# Fitting a minibinder to an oyster EF-hand protein

How do you cover a greasy surface that has positive charges scattered around it? Nonpolar side chains gain from burial only if they fit, while polar groups taken out of water need new partners. That is the problem posed by this mostly helical site on an EF-hand domain-containing protein from oysters (Ostreidae). Every structure here is computed, as is every gain, loss or tie; none is measured.

Target sequence: MEISQPRNAFRELFFKHASEDGKLEAKELKEFISELSRTELNEPLKFSTETCRSLVTMMDRNRSGGMNYGEALKMWREIKEYIAVFQQFDVDKVGEIKIPQFDKLLRSLASTLGFPVNRRIEMAIVRRYADRDDKIRLQDFIIIICKLTLMHQIFKEQQAKSGASDSTSFSMNEVKTAVVVSYQRACRA

Starting binder: GESEVDKALRRFEEVASSPDVTEESLLKAIDDYAAAVKASGNPDGKISAGEMARLLLAVIFNYPPQ

Structure prediction before any mutation:
Amino acid sequence: MEISQPRNAFRELFFKHASEDGKLEAKELKEFISELSRTELNEPLKFSTETCRSLVTMMDRNRSGGMNYGEALKMWREIKEYIAVFQQFDVDKVGEIKIPQFDKLLRSLASTLGFPVNRRIEMAIVRRYADRDDKIRLQDFIIIICKLTLMHQIFKEQQAKSGASDSTSFSMNEVKTAVVVSYQRACRA
Amino acid sequence: GESEVDKALRRFEEVASSPDVTEESLLKAIDDYAAAVKASGNPDGKISAGEMARLLLAVIFNYPPQ
Repeated sequence: MEISQPRNAFRELFFKHASEDGKLEAKELKEFISELSRTELNEPLKFSTETCRSLVTMMDRNRSGGMNYGEALKMWREIKEYIAVFQQFDVDKVGEIKIPQFDKLLRSLASTLGFPVNRRIEMAIVRRYADRDDKIRLQDFIIIICKLTLMHQIFKEQQAKSGASDSTSFSMNEVKTAVVVSYQRACRA
Repeated sequence: GESEVDKALRRFEEVASSPDVTEESLLKAIDDYAAAVKASGNPDGKISAGEMARLLLAVIFNYPPQ
């Protein structure tokens, strides 16, 4: 028996937007999230196609080229978790946070992600994603998390091959493998 | 100022952010980076975790389309 279960509305919206093969690609996902967030959240999410491509890349573990129903359920749960974390630092509910708050947010996520984001990585992210007012938008935060998760997966894969525990160096073969895998995963949605 | 390793890294970042990036162009840029690392007095060609993270950052965060 359902009560306040988003599953029925979620399922209807998913199949409304899914292609014949039962999957959402980035453009279809964009429309699905826009409509779903309007019904489930007080503030609709207007994600860019790039945001949705990053979400597909993160969830499409089989590289099937799209997001199936089960992956969409998991994605939506994770988006809501990331929104909740973001909102702890966006106290005015404006959908943007300042750089000092973003720094605190990343430190909070470092323990959850299982690795620290150092200052060099953070500054590169800020240069790319901060707007002219030195603020990070929610949708950019979602992209950043997807890409950090991907980077961490690839880094840990290479670290495990080297057998190093915490202070590691990498051979050029390991570097080439990591770069090629990064390219394939980040550039192929 | 800027070392030959830093120059090679910057060139790698330019290749990684190019709309024309390919697996082959990235591998060529890595070969150039490796040569610079070896020439800098590091004949094993090994790099630190921080240097690896910077290379991955360039590919993952700068790939087209941006």

The binder has three helices and 66 residues. Residues numbered up to 66 below are the binder's, and those above 100 are the target's. Each step mutates the incumbent, the best design so far.

## Step 1: K46M and L55N

Lys46, in the loop before helix 3, lies against the target's Ser169 and Phe170. Leu55, in helix 3, grazes Val175. From what the model says, the pair likely diminishes binding, so the incumbent stays.

Met46 adds Ser171, and Asn55 brushes Val175 and Val179. Elsewhere, hydrogen bonds appear, but Val37 leaves Met172 and Leu56 leaves Val179. A polar amide beside valines may be unfavorable, though either mutation could be responsible.

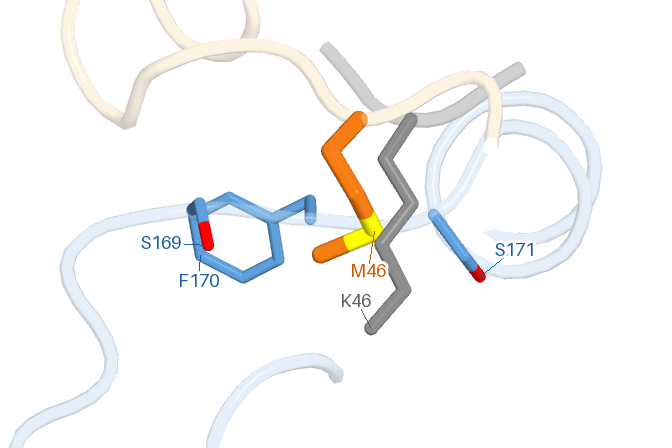
K46M beside Ser169, Phe170 and Ser171, with the old side chain gray, the new one orange and target residues blue. Only one of the repeated predictions is pictured each time, with dashes for its possible hydrogen bonds; the text follows the consensus of the predictions, so the two can differ.

## Step 2: M52I and I60Q

Both positions lie in helix 3. Met52 touches Phe155, Phe170, Val175 and Ala178, while Ile60 sits among Lys147, Leu150, Met151 and Ser182. Versus the incumbent, this variant is probably a much weaker binder, and it is dropped.

The shorter, branched Ile52 misses Ala178. Gln60 hydrogen-bonds to Lys147 and Ser182 but loses Leu150. The new bonds may not repay the lost packing and the cost of removing an amide from water.

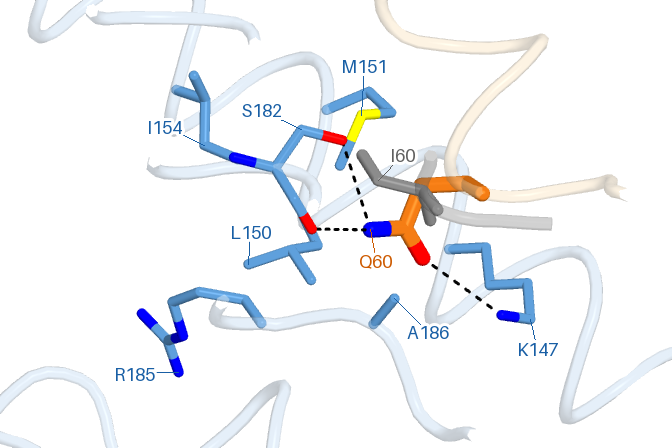
I60Q among target residues including Lys147, Leu150, Met151 and Ser182.

## Step 3: T22R and R54W

Thr22, in the loop before helix 2, skims Tyr183. Arg54, in helix 3, rests against the target's Arg120, placing like charges together. The predicted effect on affinity is beneficial, and this variant becomes the incumbent.

Arg22 remains as peripheral as the threonine. Trp54 spreads across Arg120, Ile121 and Ala124, replacing a repulsive charge with a broad ring that can cover nonpolar surface. That makes R54W the likelier cause, although it is not tested alone.

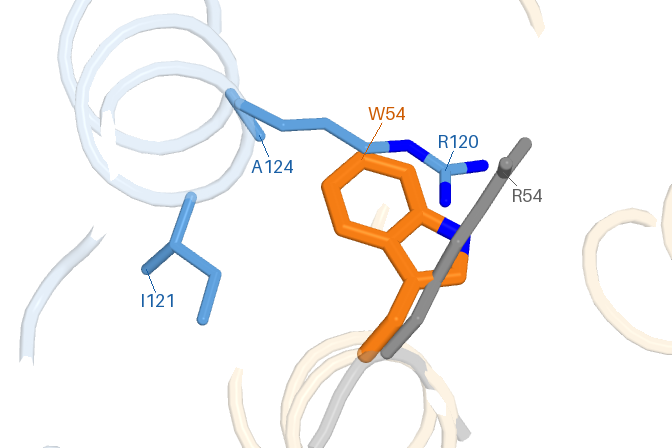
R54W next to Arg120, Ile121 and Ala124.

## Step 4: I47M and I60L

Loop residue Ile47 touches Val175 and shares a backbone hydrogen bond with Phe170. Ile60 occupies its pocket by Leu150 and Met151. The model suggests that these mutations sharply diminish binding, and neither is kept.

Met47 preserves the old contacts and adds Met172. Leu60 stays in the pocket, trading packing against Lys147 for a backbone hydrogen bond. These contacts do not explain so large a loss.

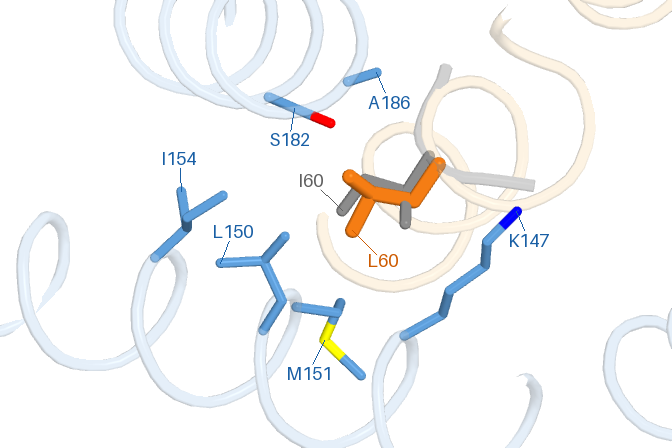
I60L with Lys147, Leu150, Met151 and Ser182 nearby.

## Step 5: L56R and L57A

In the middle of helix 3, Leu56 nestles against Met151, Ala178 and Val179, and Leu57 touches Ile121. Versus the incumbent, the variant is expected to bind far more weakly and is set aside.

The model cannot place this binder reliably, so its contacts are unknown. Plausibly, arginine forces a charge into a hydrophobic hollow while alanine removes neighboring packing.

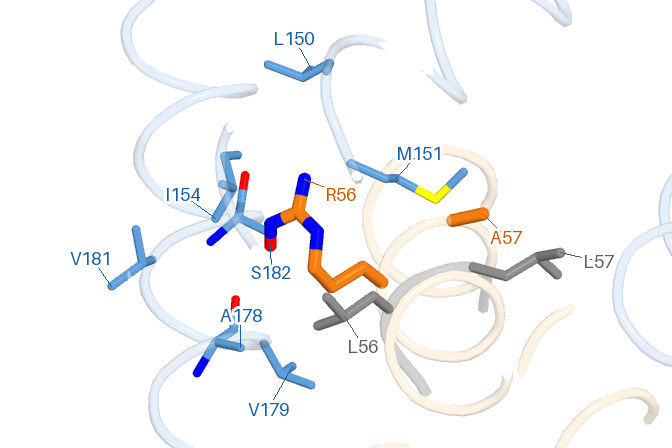
L56R and L57A, shown with target residues including Met151, Ala178 and Val179.

## Step 6: L27W and I60F

Leu27, in helix 2, contacts Val180, and Ile60 lies between Lys147, Leu150, Met151 and Ser182. The computed effect on affinity is strongly detrimental, leaving the incumbent in place.

Trp27 adds Lys176, and Phe60 extends to Ile154 and Ala186. Touching more residues need not mean fitting better: either ring might crowd its surroundings, though the contacts do not establish this.

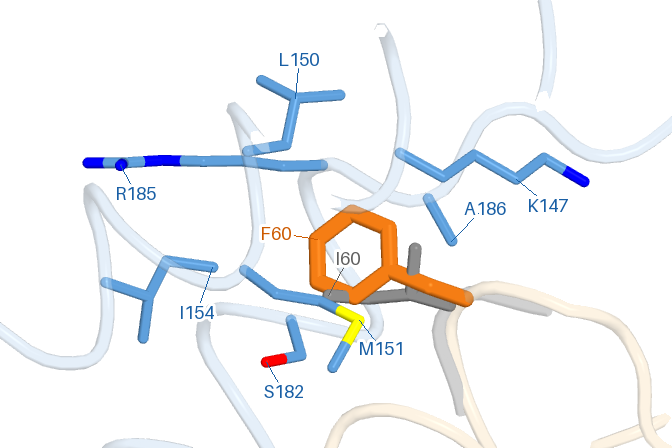
I60F amid Lys147, Leu150, Met151, Ile154, Ser182 and Ala186.

## Step 7: L57I and V59P

Leu57 meets Ile121, while Val59, further along helix 3, leans on Ser182 and Tyr183. According to the model, these mutations likely weaken binding, so they are discarded.

Ile57 adds Met151 and Pro59 retains the valine's partners, but Phe61 loses Ile144. Proline lacks the backbone NH that a helix uses for hydrogen bonding, so strain in helix 3 is a reasonable suspect.

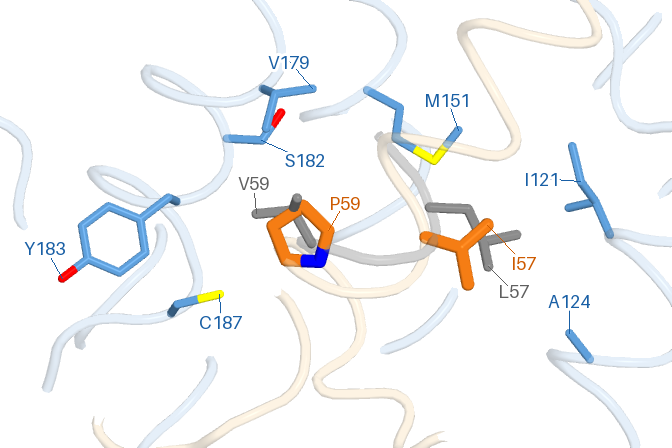
V59P and L57I near Ile121, Met151, Ser182 and Tyr183.

## Step 8: E23Q and I60T

Glu23, in helix 2, lies against Val180 and Tyr183. Ile60 supplies nonpolar contact to Leu150 and Met151. Compared with the incumbent, this variant is predicted to be the weaker binder and goes no further.

Gln23 keeps the same neighbors. Thr60 hydrogen-bonds to Ser182 and, through the backbone, to Lys147, but reaches neither Leu150 nor Met151. That lost packing may matter, as may the charge removed at 23.

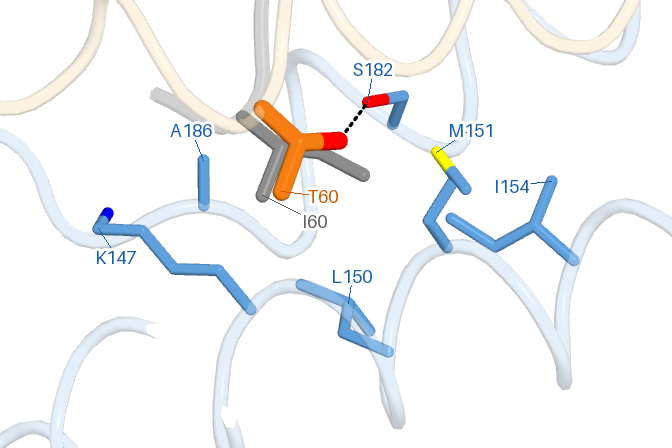
I60T alongside Lys147, Leu150, Met151 and Ser182.

## Step 9: A16Y and A34N

Ala16, in helix 1, makes only glancing contact with Arg188. Ala34, in helix 2, touches Met172. The expected effect on affinity is severely detrimental, and the incumbent holds.

Tyr16 grazes Arg120 and Asn34 still meets Met172. Glu51 gains a salt bridge to Arg120, but Phe12 loses Val179 and Val21 loses Tyr183. Larger side chains in place of these alanines may shift how the binder's helices sit.

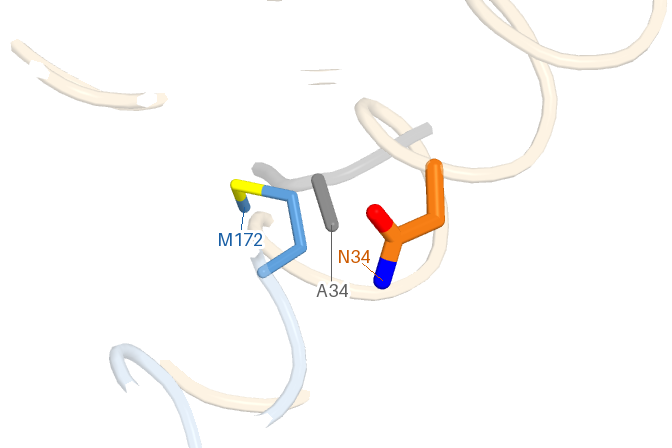
A34N beside Met172.

## Step 10: L57V and I60N

Leu57 rests on Ile121, and Ile60 contacts Lys147, Leu150, Met151 and Ser182. From what the model says, the pair likely has little effect on binding, so the incumbent is retained.

Val57 touches Phe115 as well as Ile121. Asn60 keeps Met151, hydrogen-bonds to Ser182 and makes a backbone bond to Lys147. Additional bonds, from Ser18 to Arg188 and Glu23 to Gln184, may offset lost packing. Position 60 can apparently accept a polar residue, at least in this combination.

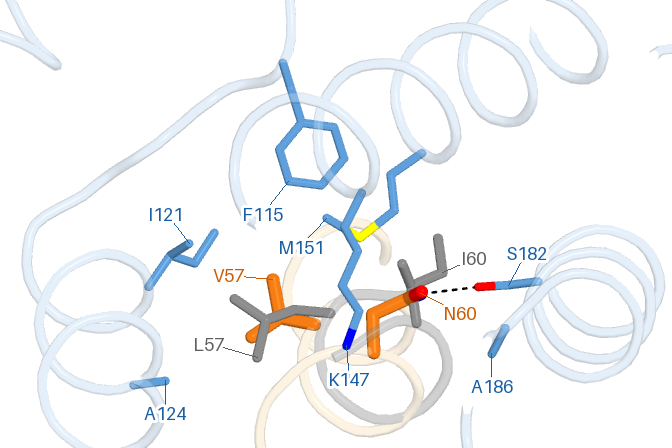
I60N and L57V with Phe115, Ile121, Lys147, Met151 and Ser182.

## Step 11: E13R and L56F

In the incumbent, Glu13 of helix 1 forms a salt bridge with Arg120, and Leu56 touches Met151, Ala178 and Val179. Versus that design, the variant is probably a far weaker binder and is rejected.

Arg13 finds no stable partner on the target. Phe56 gains Ile154 and Phe155 but leaves Val179, and neighboring Met52 loses Ala178. The broken salt bridge, crowding by the ring, or both could account for the decline.

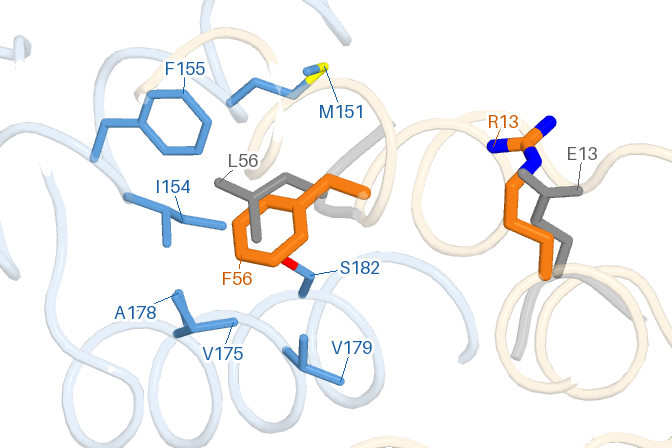
L56F and E13R, shown with target residues including Met151, Ile154, Phe155 and Ala178.

## Step 12: V59F and N62S

Val59 sits against Ser182 and Tyr183, while Asn62, just past helix 3, lightly brushes Arg128. The modelled effect on affinity is strongly detrimental, so neither mutation carries forward.

Phe59 finds no new partners, Ser62 skims Lys147, and Ile30 loses Val175. The ring may be too bulky for the valine's space, but the contacts offer little explanation.

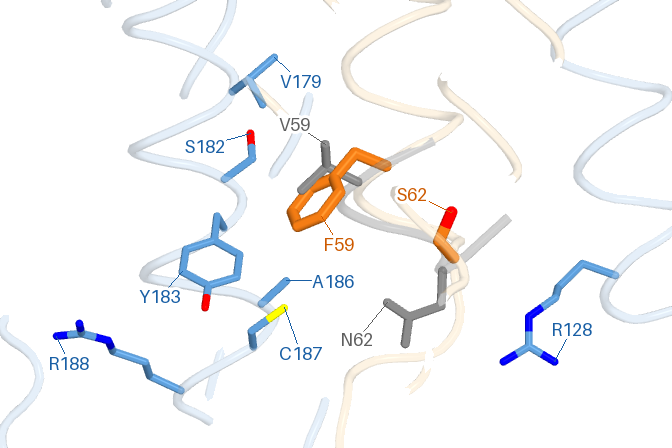
V59F and N62S near Arg128, Ser182 and Tyr183.

## Step 13: A49S and L57F

Ala49, early in helix 3, touches Phe155 and shares a backbone hydrogen bond with Thr168. Leu57 reaches Ile121. The model indicates that these mutations likely enhance binding, and the variant takes over as incumbent.

Ser49 reproduces the alanine's contacts. Phe57 covers Ile121, Ala124 and Ile125, on the same target helix that Trp54 meets. Fuller coverage of this nonpolar patch is the probable reason, though a contribution from serine cannot be excluded.

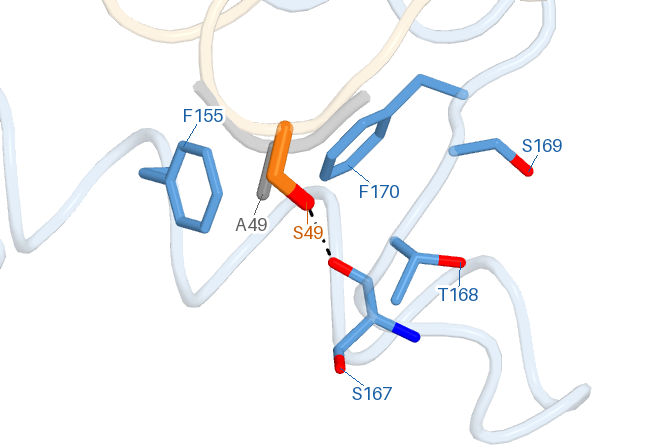
A49S beside Phe155 and the target loop from Ser167 to Phe170.

## Step 14: I47T and L56I

Ile47 touches Val175 and bonds to the backbone of Phe170. Leu56 now contacts Met151, Ile154, Phe155 and Ala178. Versus the incumbent, this variant is predicted to bind about equally well and does not replace it.

Both new residues keep those partners, while small gains and losses occur elsewhere. Threonine shares isoleucine's branching and can make the same backbone bond, and Ile56 preserves leucine's size and nonpolar character, which may explain the tie.

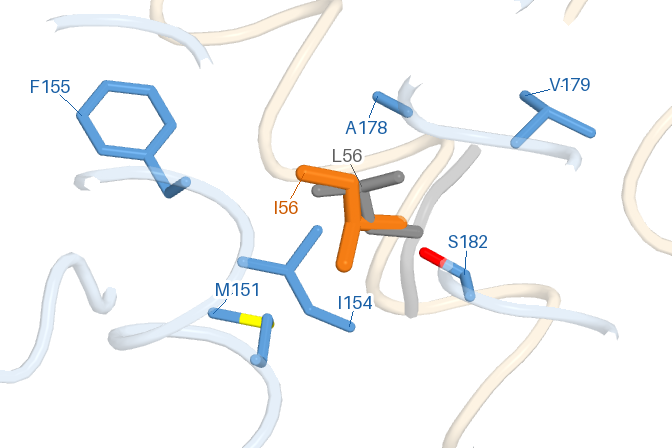
L56I among Met151, Ile154, Phe155 and Ala178.

## Step 15: S48T and N62G

Loop residue Ser48 skirts Thr168, Ser169 and Phe170. Asn62 now makes a backbone hydrogen bond to Arg128. No appreciable effect on affinity is expected, and the incumbent stays.

Thr48 remains at the margin, and Gly62 only grazes Arg128. Neither original side chain appears essential, which hints that V59F was the costlier mutation in step 12.

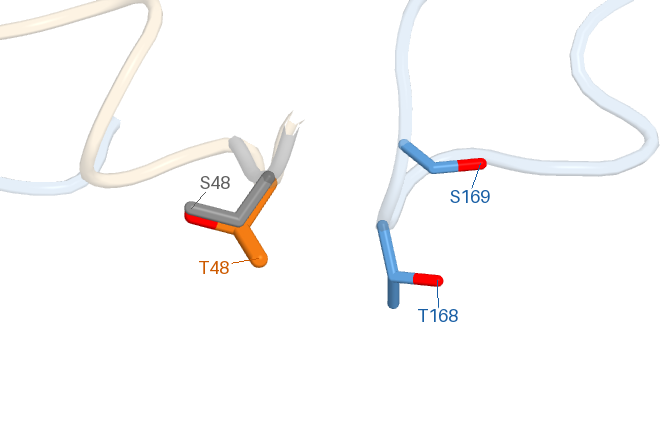
S48T next to Thr168 and Ser169.

## The resulting design

The best design carries T22R, R54W, A49S and L57F. It is predicted to bind far better than the starting binder, with a confidently modelled interface.

Final binder: GESEVDKALRRFEEVASSPDVREESLLKAIDDYAAAVKASGNPDGKISSGEMAWLLFAVIFNYPPQ

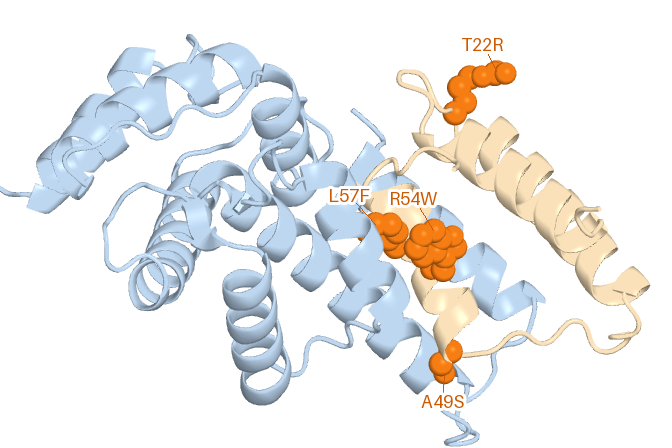
The final complex, with the target pale blue, the binder pale orange and side chains that differ from the start as orange spheres.

## What this target wants

The predictions favor a closely fitted, largely nonpolar helix 3. Both improvements put an aromatic ring against the target stretch from Arg120 to Ile125, through Trp54 and Phe57. Nearby, they favor methionine at 52, leucine or isoleucine at 56, and compact valine at 59. Isoleucine remains the default at 60, where only the asparagine variant held level. Phe61, never varied, contacts Ile125, Tyr129 and Leu148.

Around this core, the favored design keeps Leu26, Ile30 and Ala34 against the target surface from Met172 to Tyr183, Asp31 paired with Lys176, and backbone bonds from positions 47 and 49 to the target loop. Positions 48 and 62 appear tolerant of small substitutions.

The predictions argue against positive charge facing Arg120, charge at 56, proline in helix 3, aromatic bulk at 56, 59 or 60, and enlarging Ala16 and Ala34 together. Because every mutation came with a partner, these position-by-position preferences remain inferences.